Designing a nanobody against a Vibrio ribosome hibernation-promoting factor

We begin with two sequences. The target is a ribosome hibernation-promoting factor of the HPF/YfiA family from Vibrio, perhaps only one domain of it: MKVSITGKNIDITSAIRTHIESKFKKLEKWQVDIISCQAVFSEEPNKQKKFEAVIKVPKGQLVASSMHEDLYAAVNDVEHKLERQLNKLRHKPAARRAEKFEVEETE
The binder is a nanobody, numbered sequentially along the chain, and its starting sequence is: QVQLAETGGGLVQPGGARTLSCAASESISRFNILGWYRQAPGKPRELVAEITSGGTTFYGDSLKGRFTISRDNAANTVNLQMNNLAPEDTALYYCNALLFEGGGAYDYWGQGTQVTVSS

Co-folded model of the target and the binder:
Amino acid sequence: MKVSITGKNIDITSAIRTHIESKFKKLEKWQVDIISCQAVFSEEPNKQKKFEAVIKVPKGQLVASSMHEDLYAAVNDVEHKLERQLNKLRHKPAARRAEKFEVEETE
Amino acid sequence: QVQLAETGGGLVQPGGARTLSCAASESISRFNILGWYRQAPGKPRELVAEITSGGTTFYGDSLKGRFTISRDNAANTVNLQMNNLAPEDTALYYCNALLFEGGGAYDYWGQGTQVTVSS
Repeated sequence: MKVSITGKNIDITSAIRTHIESKFKKLEKWQVDIISCQAVFSEEPNKQKKFEAVIKVPKGQLVASSMHEDLYAAVNDVEHKLERQLNKLRHKPAARRAEKFEVEETE
Repeated sequence: QVQLAETGGGLVQPGGARTLSCAASESISRFNILGWYRQAPGKPRELVAEITSGGTTFYGDSLKGRFTISRDNAANTVNLQMNNLAPEDTALYYCNALLFEGGGAYDYWGQGTQVTVSS
């Protein structure tokens, strides 16, 4: 899966990009139409890396973030959070998703 | 409040070219990812192109090679160059801007500009 990735004060290496794309490929198993995947990495104080991602789907978007000293762990955590949201979306049959994302109001 | 305004749509002949432009009410350098999406009648919205704040571009699978996204910081616009247009490119084209700020994700959309490809 291709992910549009940018960094704030951090270079996105090919190794990091490959890791993100490999982990996010797992999201395809939920058979939800994914319009786009967008992600931002930022360097934060105290050696922390913040990874934030948005998955756009036909009737809304899913958002997750994580902060960790290990940038690969932050990516893994975000992927897991998005996977749980996709699972919830799949189990929510034809009822209109009146509110956009279950996590849009997350801090 | 961020506002996005698309221009450049209209009627074009098959094989033709067109440039779409998206003006933002705030500096486009503020946004993490800027992009163009499109929706044809009876079809789901699809990604056309994205450009990150670092200048990296990404294109939808079926659009590679014919379309080019760029940004013009001086004009404060995000542009989509479309070449060799065909009837299947007929759609409403939307500008999109994504901002992560203050622990939230903010996703802004324009109203769209229609591109119609017909003989």

Where does the binder sit? Mostly on target strands, over S4, I5, T6, K8, I35, S36, Q38, A39, V40, E52, A53, V54, K56, Q61 and V63, with K2 and V3 in a nearby loop. The middle of this surface is largely nonpolar, and lysines lie around it. In the starting design, F100 and L98 of CDR3 cover the middle, E50 of CDR2 hydrogen-bonds to S4 and Q38, and the framework residues Y37 and W109 pack on K56.

Every structure here is computed, and every outcome is a modelled shift in binding that nobody has measured. Each variant is compared with the template, the best design so far.

Q: Is N32D, G54N, T56S, one swap in CDR1 and two in CDR2, an upgrade over the template for binding?
A: Yes, it's a predicted upgrade, and it becomes the template. N32 packs on target V40; D32 keeps that contact and adds a salt bridge with K8. Opposite charges suit each other here, which may help. Position 54 only grazes T6 before and after, and position 56 has no steady contact either way. The three swaps arrive together, so the credit stays shared.

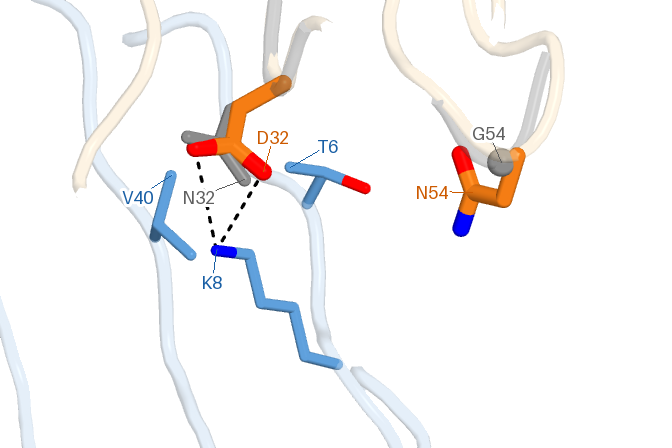
N32D and G54N in close-up, old side chains gray, new ones orange, and target residues T6, K8 and V40 blue. Here and below, any dashes link polar atoms that lie close in one sampled model; the text goes by what most predictions agree on, which may be fewer bonds.

Q: What is the binding consequence of the D32N, S53P, D107E variant?
A: Much reduced binding, by prediction; the template stays. In the template, D32 pairs with K8 and packs on V40, S53 hydrogen-bonds to T6, and D107 of CDR3 forms a salt bridge with K56 while packing on Q61. For the variant the model settles on no dependable arrangement, so its new contacts can't be read. Proline is rigid and may disturb the CDR2 loop, but nothing here separates the three swaps.

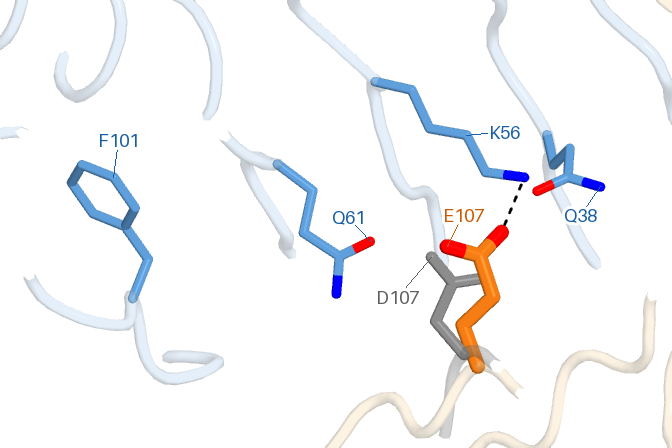
D107E in close-up, with target residues Q38, K56, Q61 and F101.

Q: Briefly: F100E, G104Q, D107Y, all in CDR3, and binding?
A: The prediction is that it impairs binding badly, and the template stays. F100 packs on V40, E52, A53 and V54, while its backbone hydrogen-bonds to K8. G104 just brushes target F101 and V103, and D107 holds K56 and Q61. Again the modelled pose is too uncertain to read. A negative charge at position 100 would probably sit poorly beside nonpolar residues and the target's own E52, though the other two swaps may share the blame.

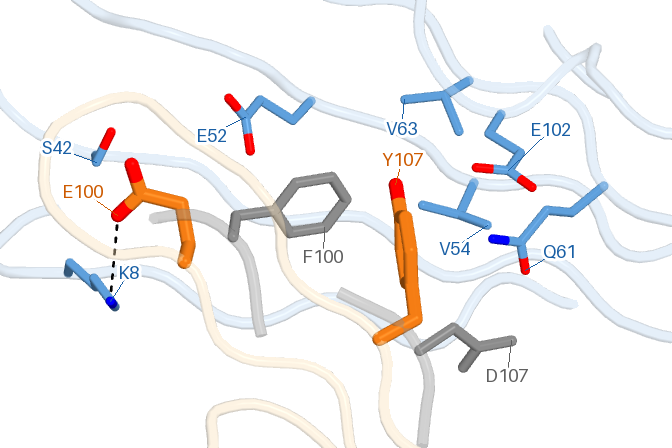
F100E and D107Y in close-up, with target residues K8, S42, E52, V54, Q61, V63 and E102.

Q: Does the S53A variant gain or lose affinity for the target compared with the template?
A: Neither; predicted affinity is about the same, and the template stays. S53, in CDR2, hydrogen-bonds to T6. Alanine has no hydroxyl, and A53 merely grazes T6. Since this swap stands alone, the lost hydrogen bond probably contributes little.

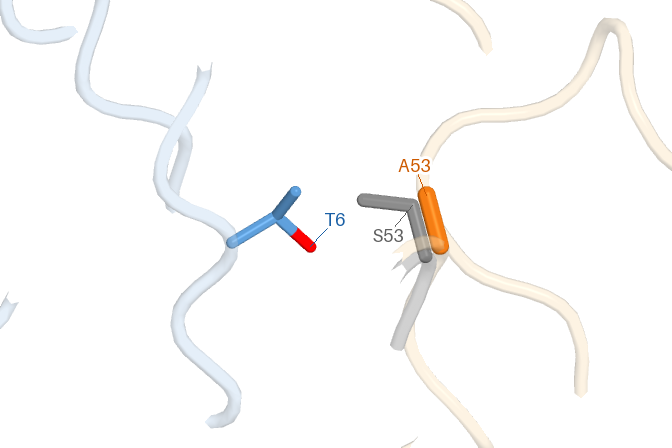
S53A in close-up, with target residue T6.

Q: Would Y59F, in CDR2, be a gain or a loss for binding to the target?
A: Neither one, as modelled; the template stays. Y59 only skims K2, and F59 has no steady target contact. Removing a hydroxyl from a side chain at the margin of the interface would be expected to matter little.

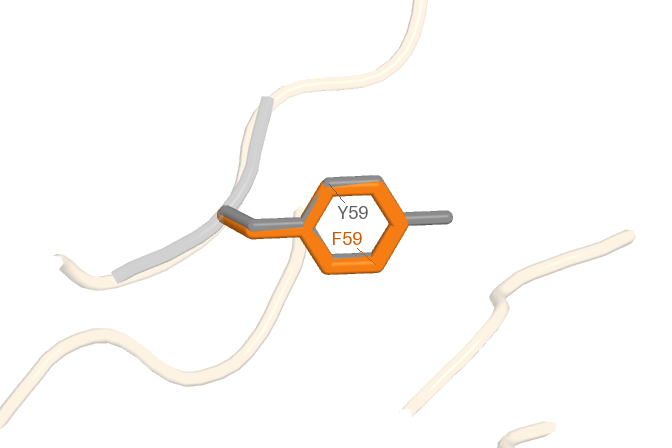
Y59F in close-up, with no target residue close enough to be drawn.

Q: Which better describes the D32N, N54G, F58D variant: a stronger binder than the template, or a weaker one?
A: A weaker one, by prediction, so the template stays. N32 keeps its packing on V40 but gives up the salt bridge with K8. G54 still only grazes T6. F58, in CDR2, packs on V3 and S4; D58 packs on K2 instead and forms a salt bridge with it. E50 also shifts its packing from Q38 to S4. One charge pair is lost and another gained, so the contacts don't show which swap does the harm.

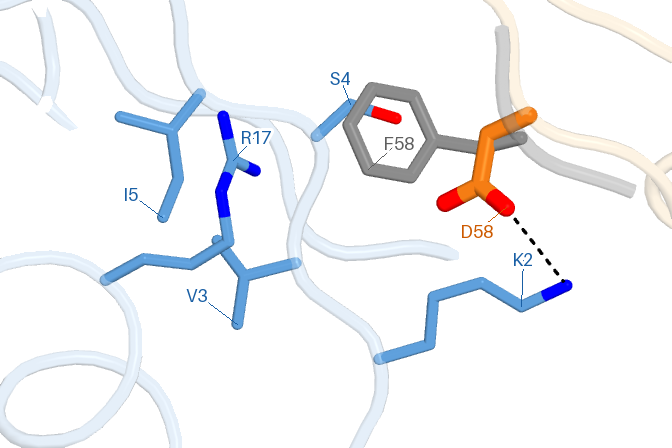
F58D in close-up, with target residues K2, V3, S4, I5 and R17.

Q: Is E50Y, L98F, G104Q, one swap in CDR2 and two in CDR3, an upgrade over the template?
A: No, it's a predicted downgrade, and the template stays. E50 hydrogen-bonds to S4 and Q38 and packs on Q38. Y50 packs on S4 and hydrogen-bonds to R17 and to the backbone of I5. F98 keeps L98's packing on Q38 and V54, while Q104 has no steady contact. The whole pose shifts: D32 leaves V40, I33 trades Q38 for T6, and Y37 stops packing on I35 but hydrogen-bonds to S4, while R45 moves onto I35. Tyrosine is bulkier than glutamate and uncharged, which may drive the shift, but the swaps aren't separated.

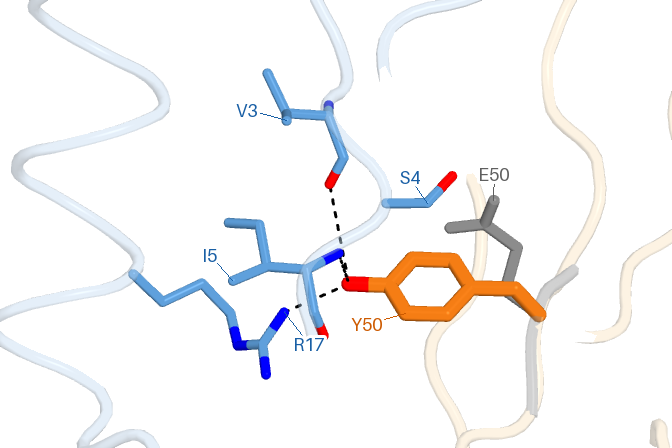
E50Y in close-up, the old binder laid onto the new pose, with target residues V3, S4, I5 and R17.

Q: What is the binding consequence of the A105I variant, in CDR3?
A: Strongly reduced binding, by prediction; the template stays. A105 packs on V63. With isoleucine the model finds no arrangement it can trust. The change is from one nonpolar side chain to another, so size is the likelier problem: there may be no room for the extra bulk.

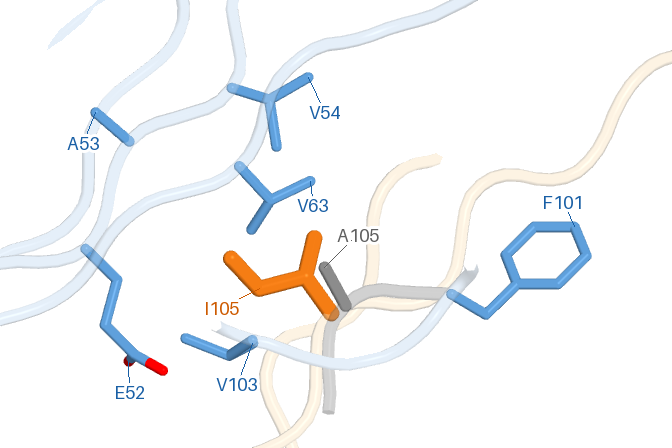
A105I in close-up, the variant laid onto the earlier design's pose, with target residues E52, A53, V54, V63, F101 and V103.

Q: Briefly: L98Y, in CDR3, and binding?
A: It impairs binding severely, according to the model, and the template stays. Y98 keeps the packing on Q38 and V54 and adds K56. Y37 and N96 gain hydrogen bonds to K56, while D107 stops packing on Q61. That is more contact with a much poorer prediction, so the contacts don't explain it. Tyrosine's greater size and polarity may suit this nonpolar spot badly.

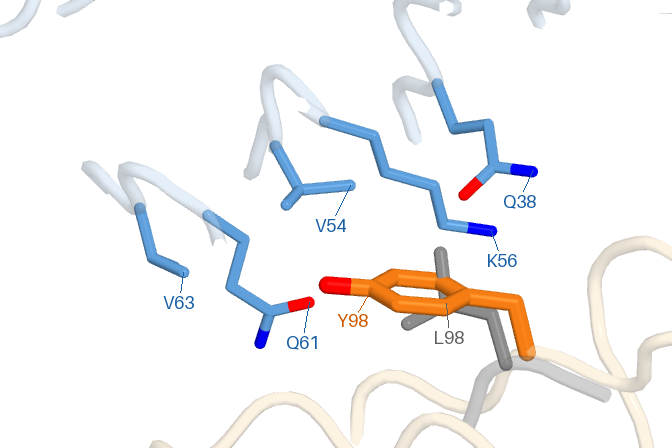
L98Y in close-up, with target residues Q38, V54, K56, Q61 and V63.

Q: Does the D32N, N54D, Y59S variant gain or lose affinity compared with the template?
A: Neither; predicted affinity is roughly conserved, and the template stays. N32 loses the salt bridge with K8 but still packs on V40. D54 grazes T6 just as N54 does, and S59 gives up a faint touch on K2. Perhaps the K8 salt bridge is worth little, or perhaps another swap offsets its loss.

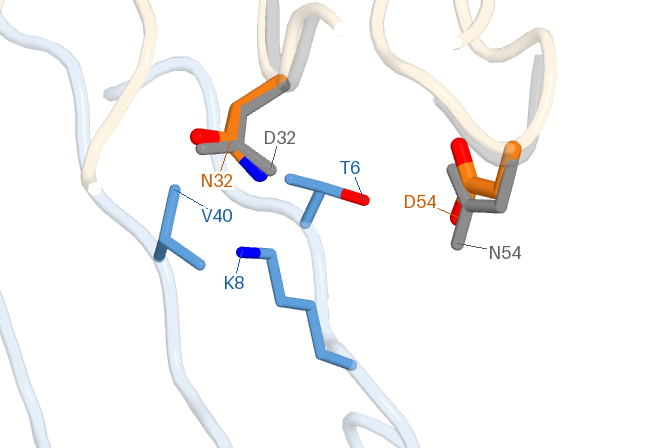
D32N and N54D in close-up, with target residues T6, K8 and V40.

Q: Would D107T, in CDR3, be a gain or a loss for binding to the target?
A: A gain, by prediction, and T107 enters the template. D107 has a salt bridge with K56 and packs on Q61; T107 has only a hydrogen bond to Q61. On paper that looks like a poorer set of contacts, and they don't explain the improvement. The swap is tested alone, though, so the predicted gain belongs to it.

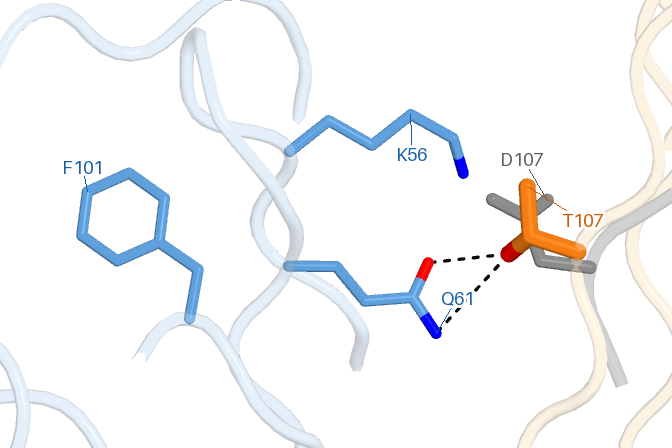
D107T in close-up, with target residues K56, Q61 and F101.

Q: Which better describes the L98A, G103Y, T107E variant, all in CDR3: a stronger binder than the template, or a weaker one?
A: A much weaker one, as predicted; the template stays. L98 packs on Q38 and V54, but A98 only grazes Q38. Y103 loses G103's light touch on target E105. E107 exchanges the hydrogen bond to Q61 for a salt bridge with K56. F100 also leaves A53, and A105 leaves V63, though T52 gains packing on S4 and the backbone of G102 a hydrogen bond to K50. Alanine's small side chain probably gives up useful nonpolar contact, but the blame is shared.

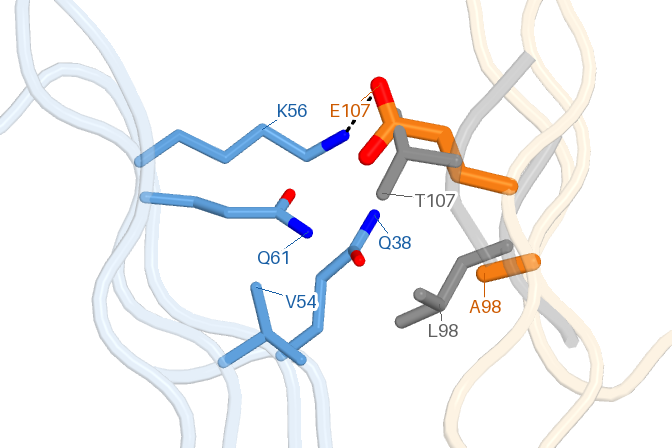
T107E and L98A in close-up, with target residues Q38, V54, K56 and Q61.

Q: Is I33F, N54G, F58Q, one swap in CDR1 and two in CDR2, an upgrade over the template?
A: Yes, it's a predicted upgrade, and all three swaps carry forward. I33 packs on S4 and Q38; F33 covers those and T6, A39 and V40 too. G54 loses N54's hydrogen bond to T6, and Q58 keeps only K2 of the K2, V3 and S4 that F58 packs on. Y37 gains a hydrogen bond to Q38, while S53 loses its own to T6. The broader aromatic surface at position 33 may help, but the three swaps aren't separated.

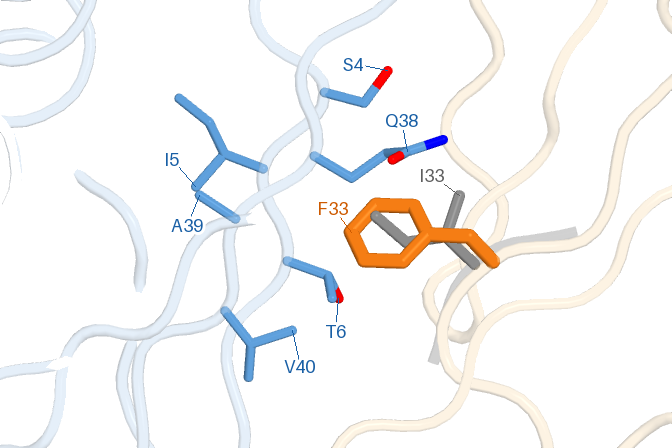
I33F in close-up, with target residues S4, I5, T6, Q38, A39 and V40.

Q: What is the binding consequence of the F100N variant, in CDR3?
A: Reduced binding, by prediction; the template stays. N100 keeps the backbone hydrogen bond to K8 and the packing on V40, and hydrogen-bonds to E52, but it no longer reaches A53 or V54. Elsewhere, S53 regains its hydrogen bond to T6, Y37 loses the one to Q38, and A105 leaves V63. A small polar side chain probably can't replace the ring's nonpolar contact.

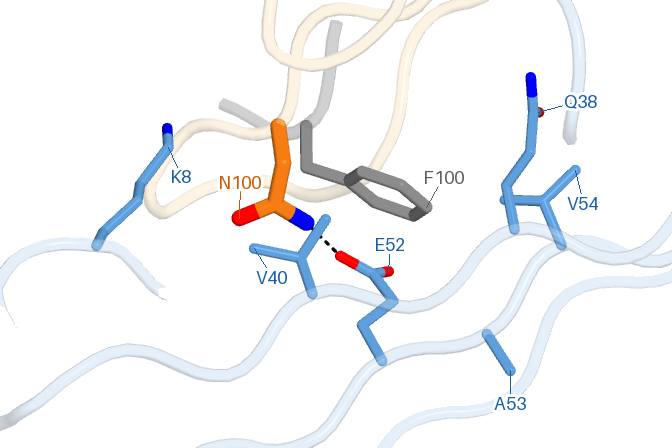
F100N in close-up, with target residues K8, Q38, V40, E52, A53 and V54.

Q: Briefly: S53T, in CDR2, and binding?
A: No real effect is predicted, and the template stays. S53 now only brushes T6, and T53 has no steady contact at all. With so little contact to lose, a small change in size would be expected to pass almost unnoticed.

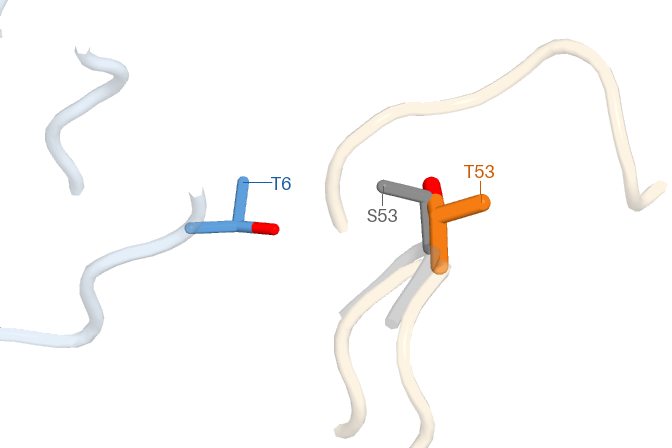
S53T in close-up, with target residue T6.

Q: Does the F100Y variant, in CDR3, gain or lose affinity for the target?
A: It loses affinity, by prediction, and the template stays. Y100 keeps all of F100's contacts and adds hydrogen bonds to the backbone of Q38 and V54, yet A105 lets go of V63. The added hydroxyl may be unwelcome in a largely nonpolar spot, and the new hydrogen bonds evidently don't make up for it in the model.

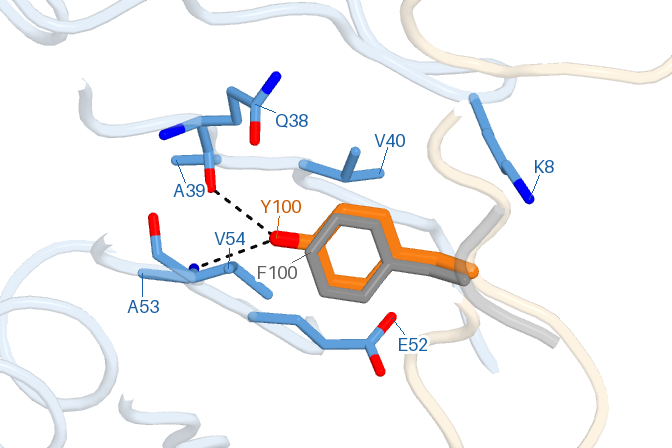
F100Y in close-up, with target residues K8, Q38, A39, V40, E52, A53 and V54.

The best design is therefore the template that came out of I33F, N54G, F58Q, and it is predicted to bind far better than the start. It differs from the start by N32D, I33F, T56S, F58Q and D107T, with position 54 back to glycine: QVQLAETGGGLVQPGGARTLSCAASESISRFDFLGWYRQAPGKPRELVAEITSGGSTQYGDSLKGRFTISRDNAANTVNLQMNNLAPEDTALYYCNALLFEGGGAYTYWGQGTQVTVSS

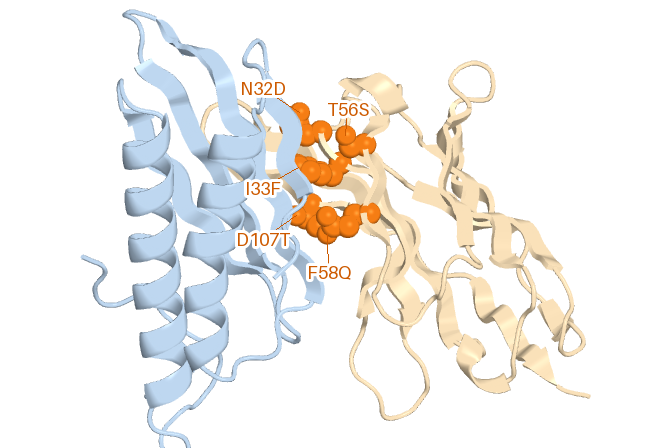
The whole final complex, target pale blue and binder pale orange, with the side chains that differ from the start as orange spheres.

So what does this target want from a binder? The predictions favor a nonpolar center. Keep phenylalanine at position 100, over V40, A53 and V54: asparagine and tyrosine each score worse alone, and glutamate fares badly in company. Keep leucine at 98, against Q38 and V54; tyrosine alone is much worse, and the variants with phenylalanine or alanine also lose. Keep position 105 small, beside V63. A broad aromatic at 33 looks promising, though it was never tested alone.

Around that center, polar side chains seem to fit. Threonine at 107, by Q61, beats aspartate in a direct test, so a salt bridge with K56 is no guarantee of better binding. Glutamate at 50 hydrogen-bonds to S4 and Q38, and the one variant that replaces it is weaker, though not by that swap alone. Aspartate at 32 can pair with K8, but its value is unsettled. At 58, glutamine appears in a better variant and aspartate in a worse one, both in company. Positions 53 and 59 tolerate modest changes, so they offer little to gain. Above all, avoid extra bulk at 105 and polar groups at 100, and don't judge a swap by counting its new contacts.